# Nanobody variants against CynR

The target is the HTH-type transcriptional regulator CynR from Silicimonas sp.

Target sequence: MNPLTMKHLRYFEALARLGHFGRAAEDCAITQPALSMQIRELEEIVGAPLVERAARQIRLTALGEDFAARARDPARGRRAG

Starting nanobody, numbered sequentially along the chain: QVQLQESGGGLVQAGGSLRLSCKASGITFKDYTMTWYRQAPGKERELVALITPDGFDLTVDSVKGRFTISRDNVQNTVYLEMNNLKPEDTAVYYCNAKDSRRKLQYWGQGTQVTVSS

Backbone model:
């Protein structure tokens, strides 16, 4: 079991902001398969989908929207303790 | 034999508070993401809050600022502290434990929360 990392948050935030796996991977200086794997790993840790599986374009689930807002606010993200 | 036992539900006036508990047995609790779901009559079950093994917590927008999830890995218990309750919070609240890597998931039986106006 892999713990949740700041890398998961950073990669997901980039995906949410850019709306495209290819552009997000480029922004994060990693390959698209690596980004996709990190997003899947994050969803496993969370236990629920964060991106809509059937959408042709990237769309976040309702939880994905809340997660993205959480990932953009590092001060709030560090209060979980 | 895995058990998740919720407690702390009941009837409360609008504006009131309740604290739900879910005690787990039969799992390595510290390795599970713990989630509270709720289901109101005639509605789909919806996620309310979650907390990961590492203590990262998240609440959905509709309860943000009013509900707080926490966990105690020594007591194998997850909590949902609910403040400023509203009638729309009325539902059966379910505890869920998930280890997606091992494809293991367990549900509690649920506890009723009823908020009167």
């Amino acid at each position: 079991m892999n713990p949740l990392t700041m890398k998961h948050l950073r990669y997901f935030e980039a995906l949410a902001r850019l709306g495209h796996f290819g552009r997000a991977a480029e922004d994060c200086a990693i390959t698209q398969p690596a980004l996709s794997m990190q997003i899947r790993e994050l969803e496993e840790i969370v236990g629920a989908p964060l991106v809509e599986r059937a959408a042709r374009q990237i769309r976040l689930t309702a939880l994905g929207e809340d997660f993205a807002a959480r990932a953009r606010d590092p001060a709030r993200g560090r209060r979980a303790g | 034999q895995v058990q998740l036992q919720e407690s702390g539900g009941g009837l409360v006036q609008a504006g009131g508070s309740l604290r739900l508990s879910c005690k787990a047995s039969g799992i390595t609790f510290k390795d599970y993401t713990m989630t509270w779901y709720r289901q109101a009559p005639g509605k789909e079950r919806e996620l309310v809050a979650l907390i990961t093994p590492d203590g990262f917590d998240l609440t959905v927008d509709s309860v943000k600022g009013r509900f707080t999830i926490s966990r105690d890995n020594v007591q194998n218990t997850v909590y949902l502290e609910m403040n400023n309750l509203k009638p729309e919070d009325t539902a059966v609240y379910y505890c869920n434990a998930k280890d997606s890597r091992r494809k293991l998931q367990y549900w509690g039986q649920g506890t009723q929360v009823t908020v009167s106006s």

All structures and binding outcomes here are computed predictions, not measurements.

1. D54N, in CDR2, ranks higher than the starting design. Like the aspartate, N54 rests against the target's P3 and hydrogen-bonds to its L4 backbone, so the charge appears dispensable. Elsewhere, the binder's L58 reaches target R70, and its framework D61 is no longer close to the like-charged target D66. Either shift could help. This variant becomes the reference, the best design so far, on which new swaps are made.

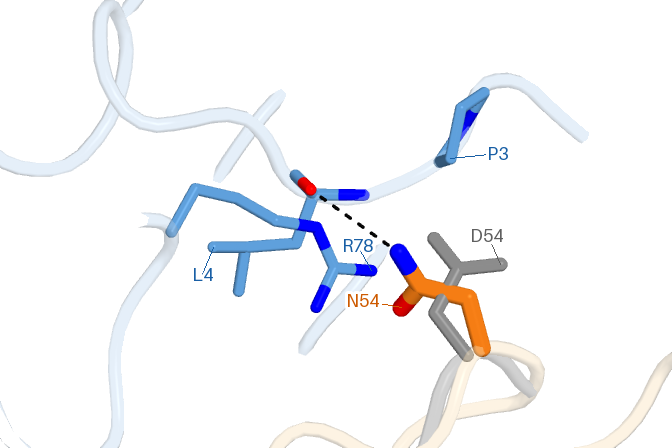
D54N beside target P3, L4 and R78, with the old side chain in gray, the new one in orange and target residues in blue. These views use one predicted model apiece and draw its polar contacts as dashes; some don't hold up in repeat predictions, and the text doesn't count them.

2. With D31S and N54Q together, predicted affinity falls sharply. In the reference, D31 of CDR1 only grazes the target's M1, while N54 holds the L4 backbone. The variant cannot be placed on the target with confidence. Glutamine's extra methylene may push the amide past its hydrogen-bonding partner, though the two swaps cannot be judged separately.

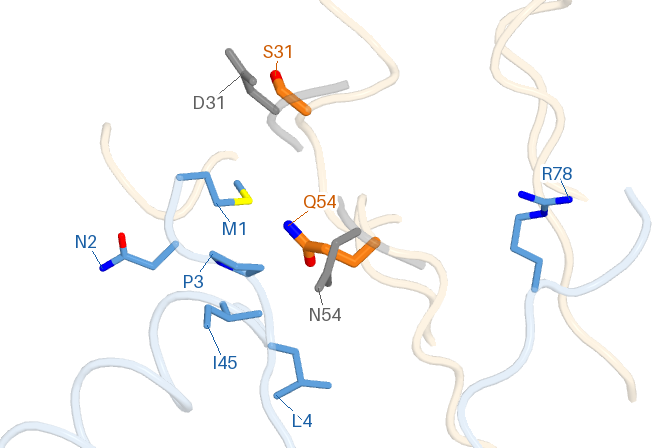
N54Q and D31S, shown with target M1 through L4, I45 and R78.

3. K98R, in CDR3, ranks lower. The lysine lies against target G47 and hydrogen-bonds to its backbone; the arginine keeps the packing but bonds to the E44 backbone instead. The binder's L50 and T52 change partners, D31 settles against target M1, and R101 loses its salt bridge to target E41. The cost may lie in this wider rearrangement, and K98 stays.

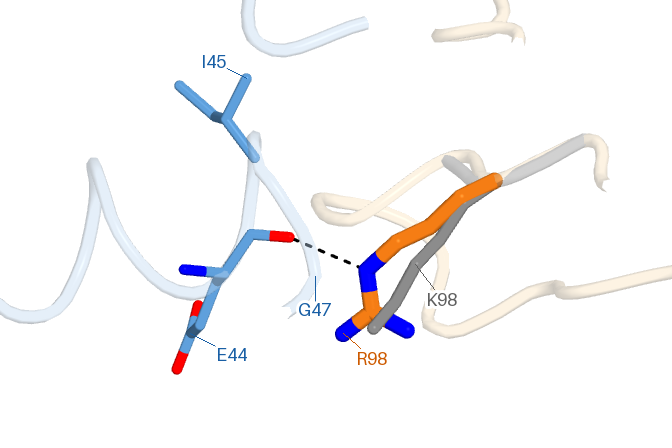
K98R near target E44, I45 and G47, with the old binder superimposed on the new pose.

4. Pairing T52V with L58I in CDR2 weakens the modelled interaction. V52 extends the threonine's contact with target I45 to L4 and V46, and I58 meets the same target residues as the leucine: D66, F67 and R70. However, the binder's N54 comes away from target P3. The added hydrophobic contact brings no net benefit, and either swap could be responsible.

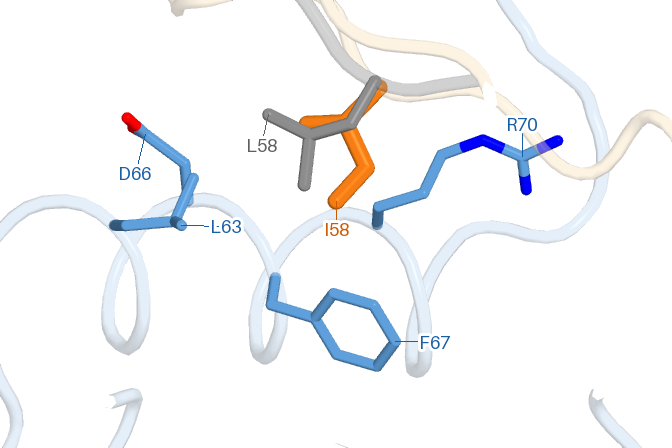
L58I among target L63, D66, F67 and R70.

5. L50W ranks far worse than the reference. The leucine, in CDR2, touches the target's L63, whereas the tryptophan variant has no reliable binding pose. A rigid double ring is probably more than this part of the interface can accommodate.

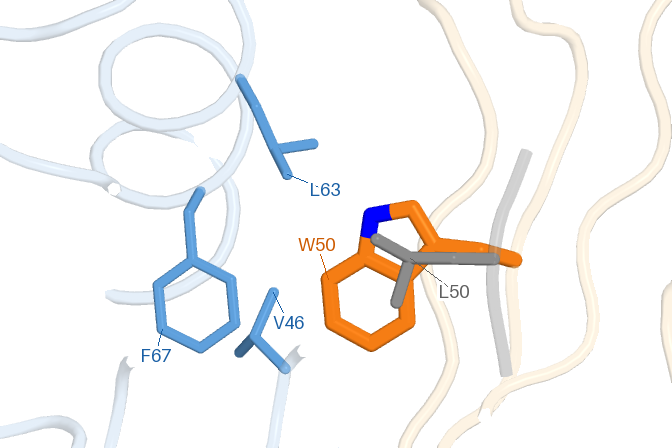
L50W with target V46, L63 and F67.

6. L58F raises the predicted affinity. The phenylalanine keeps the leucine's contacts with target D66, F67 and R70 and also reaches L63. A broad, flat ring plausibly covers this helical surface more fully. Its neighbours adjust: binder L50 moves from target L63 to V46, T52 moves from I45 to L4, and D31 gains contact with M1, while T33 loses its hydrogen bond to the target's I45 backbone. F58 joins N54 in the new reference.

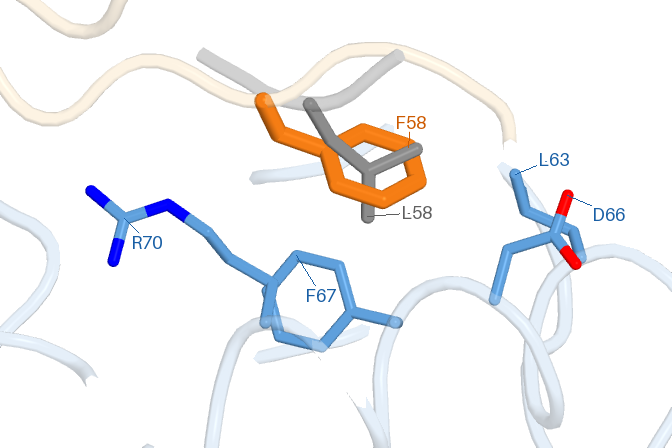
L58F alongside target L63, D66, F67 and R70.

7. The combination of D31M and F56Y ranks much lower. D31 lies against the target's M1, and F56 of CDR2 sits among its L4, L9, F67 and R70. No dependable pose emerges for the variant. Putting a hydroxyl into such a largely hydrophobic site could be costly, but the methionine may contribute too.

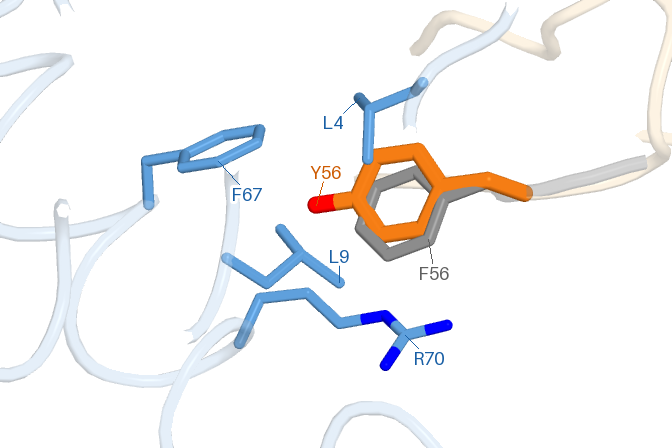
F56Y with target L4, L9, F67 and R70, the variant superimposed on the earlier design's pose.

8. When L50Y is combined with F56A, the modelled interaction gets far weaker. Alanine removes the ring that lies against target L4, L9, F67 and R70, and tyrosine puts a larger, more polar group where leucine touches target V46. The model finds no convincing arrangement for the complex. An emptied hydrophobic site is a reasonable suspect, although crowding at position 50 is also possible.

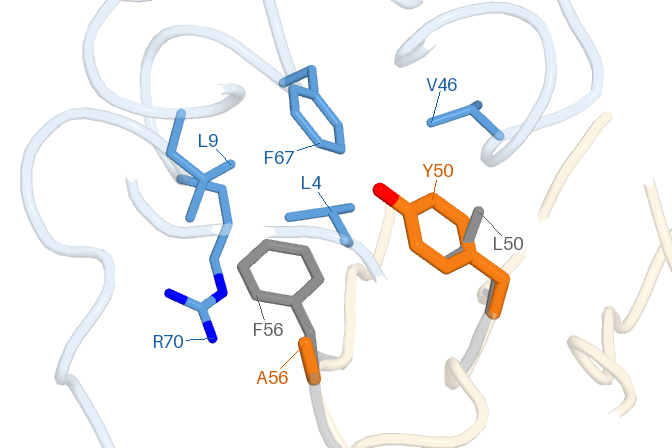
F56A and L50Y with target L4, L9, V46, F67 and R70, the variant overlaid on the earlier design's pose.

9. S100Y, in CDR3, brings a large fall in predicted affinity. The serine simply rests against target E44. The tyrosine touches the target's M1, E41, E44 and I45 and hydrogen-bonds to both glutamates. These contacts look favourable and do not explain the result, a reminder that a busier interface need not rank higher.

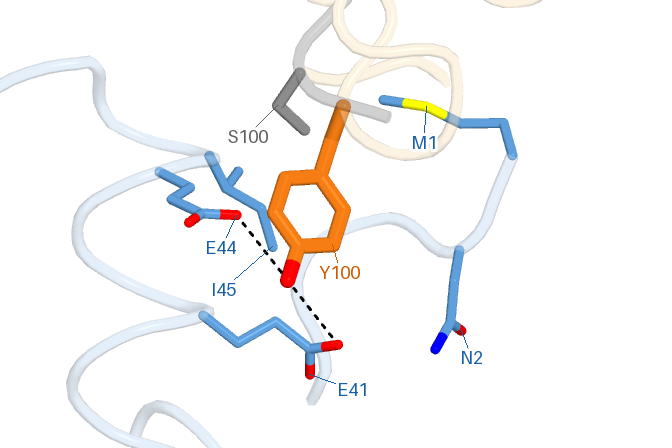
S100Y amid target M1, N2, E41, E44 and I45.

10. N54T ranks far below the reference. Asparagine provides the contact with target P3 and the hydrogen bond to the L4 backbone; with threonine, the binder's placement becomes uncertain. Aspartate and asparagine share a length and shape that the shorter, β-branched threonine lacks, which suggests that this position depends on precise geometry.

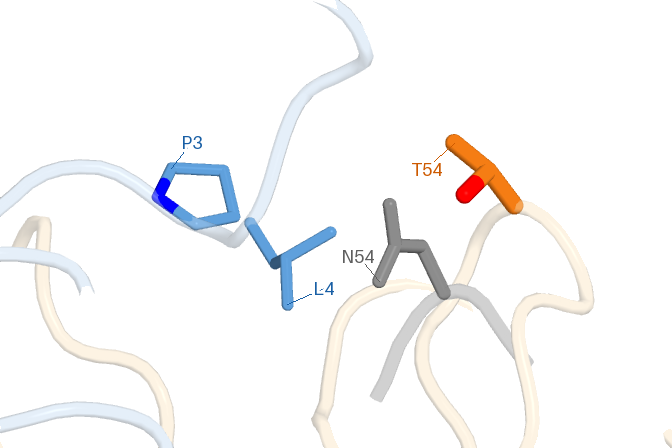
N54T next to target P3 and L4.

11. S100P makes the modelled interaction much weaker. The proline gives up the serine's contact with target E44 and lies against M1 and I45 instead. The binder shifts on the target, and its D31 loses touch with M1. Proline may distort CDR3 by restricting its backbone. Together with the tyrosine result, this suggests that position 100 suits a small, unconstrained residue.

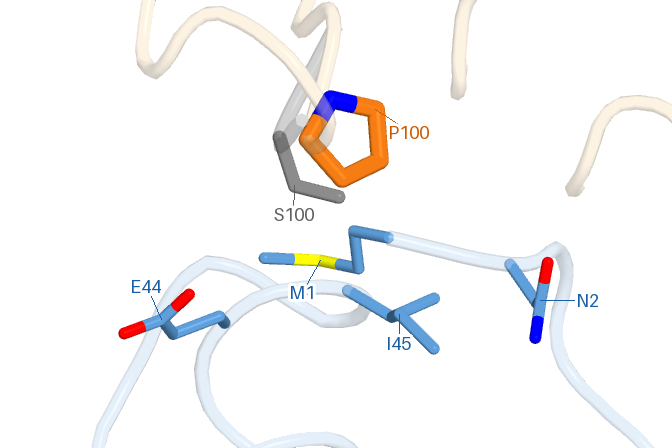
S100P with target M1, N2, E44 and I45.

12. G55Y and K98R together rank better. Neither glycine nor tyrosine at CDR2 position 55 makes a consistent target contact, and R98 lies against target G47 as the lysine does. The new contact is a hydrogen bond from binder R101 to target N2. K98R alone ranked lower in variant 3, but that design lacked F58, so the gain cannot be assigned to Y55. The contacts leave the cause unclear, and both swaps enter the reference.

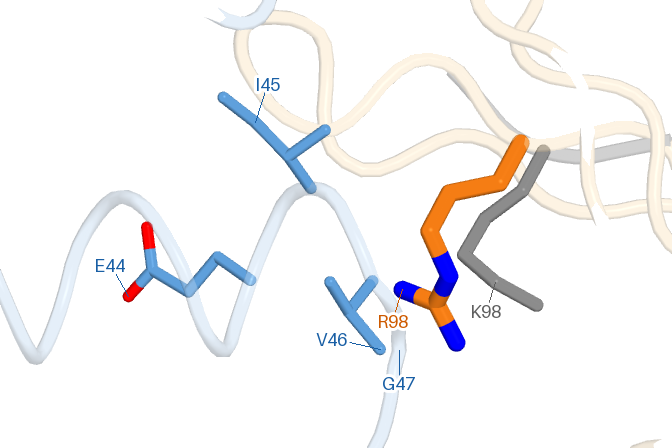
K98R beside target E44, I45, V46 and G47.

13. L50F leaves the predicted affinity about the same. The leucine touches target V46, and the phenylalanine adds L4 and F67. A single nonpolar ring seems to fit here, unlike the tryptophan tried on an earlier reference, but the wider contact earns nothing. L50 is retained.

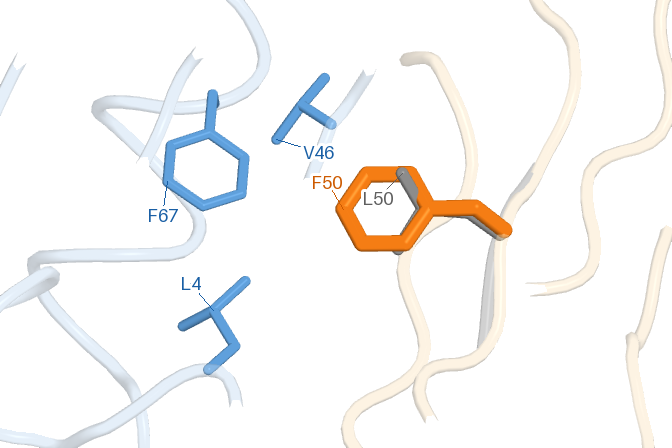
L50F among target L4, V46 and F67.

14. D57E, in CDR2, ranks level with the reference. The aspartate forms both a backbone hydrogen bond and a salt bridge with target R70. The longer glutamate keeps the hydrogen bond, loses the salt bridge and leans on target R79. Either the salt bridge matters little or the new contact compensates for it. The reference keeps D57.

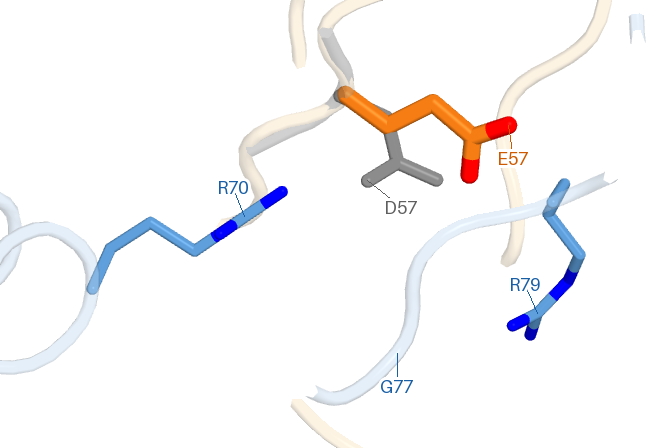
D57E near target R70, G77 and R79.

15. Predicted affinity drops steeply with N54H and D57F. The pair replaces both the amide that binds the target's L4 backbone and the carboxylate that pairs with its R70, and no trustworthy pose results. Histidine may fit poorly at the shape-sensitive position 54, and phenylalanine removes a negative charge from an arginine-rich area. Their separate effects are unknown.

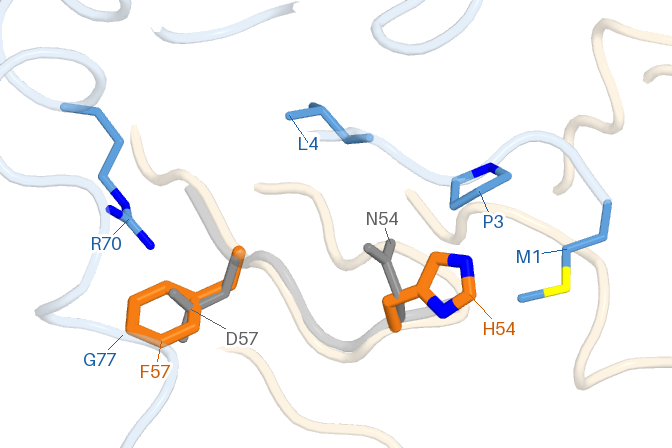
N54H and D57F with target M1, P3, L4, R70 and G77, the variant laid over the earlier design's pose.

16. With R101V, in CDR3, the modelled interaction is essentially unchanged. The arginine hydrogen-bonds to the target's M1 backbone and to N2, and also lies against N2. Valine keeps only that packing. The hydrogen bonds therefore seem to add little, perhaps because water competes for them at the target's N-terminus. R101 remains.

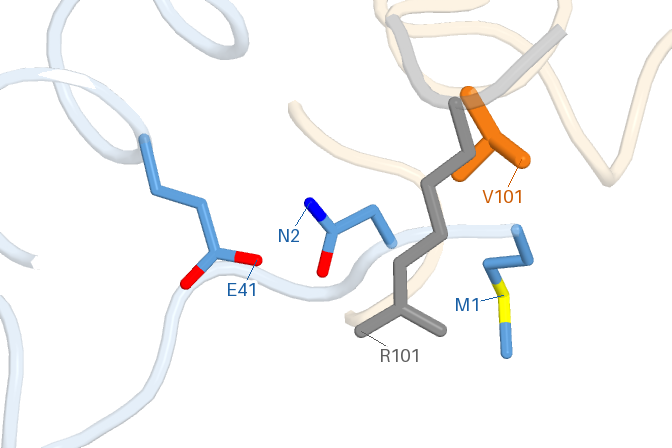
R101V with target M1, N2 and E41.

17. R98E ranks far lower. The arginine rests on target G47, but the glutamate variant yields no pose that can be trusted. Reversing the charge places a carboxylate near the helix bearing the target's E41 and E44, so repulsion is a plausible cause. That would fit both lysine and arginine supporting a pose here.

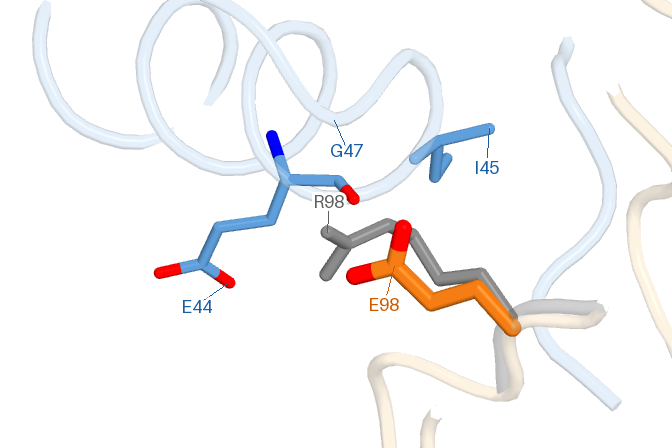
R98E with target E44, I45 and G47, the variant superimposed on the earlier design's pose.

The best design overall is variant 12, which carries D54N, G55Y, L58F and K98R. It ranks far higher than the starting nanobody, and its interface is predicted with confidence.

Final sequence: QVQLQESGGGLVQAGGSLRLSCKASGITFKDYTMTWYRQAPGKERELVALITPNYFDFTVDSVKGRFTISRDNVQNTVYLEMNNLKPEDTAVYYCNARDSRRKLQYWGQGTQVTVSS

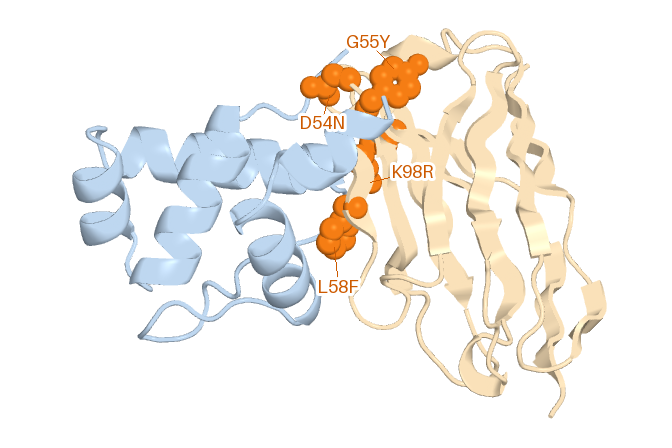
The whole final complex, with the target in pale blue, the binder in pale orange and side chains that differ from the start as orange spheres.

For this target, the predictions favor an interface built around CDR2. Binder F56 sits against the target's L4, L9, F67 and R70, and F58 covers its L63, D66, F67 and R70. Phenylalanine at 58 ranks above leucine in a single swap. The case for keeping F56 is less direct, since both replacements came with another swap. Position 54 does best with asparagine, hydrogen-bonded to the target's L4 backbone. Position 50 accepts leucine or phenylalanine against target V46, and position 57 accepts either acidic residue by target R70.

In CDR3, the predictions favor a long, positively charged side chain at 98, against target G47, and the small serine at 100, beside target E44. The advantage of R98 over lysine appears only in the design that also has Y55 and F58. Position 101 is more forgiving, with valine ranking about as well as arginine.

The swaps to avoid are tryptophan at 50, threonine at 54, glutamate at 98, and tyrosine or proline at 100, each of which alone lowers predicted affinity sharply. Glutamine and histidine at 54 are suspect on the evidence of paired swaps. Throughout, suitable shape and charge appear to matter more than simply touching more of the target.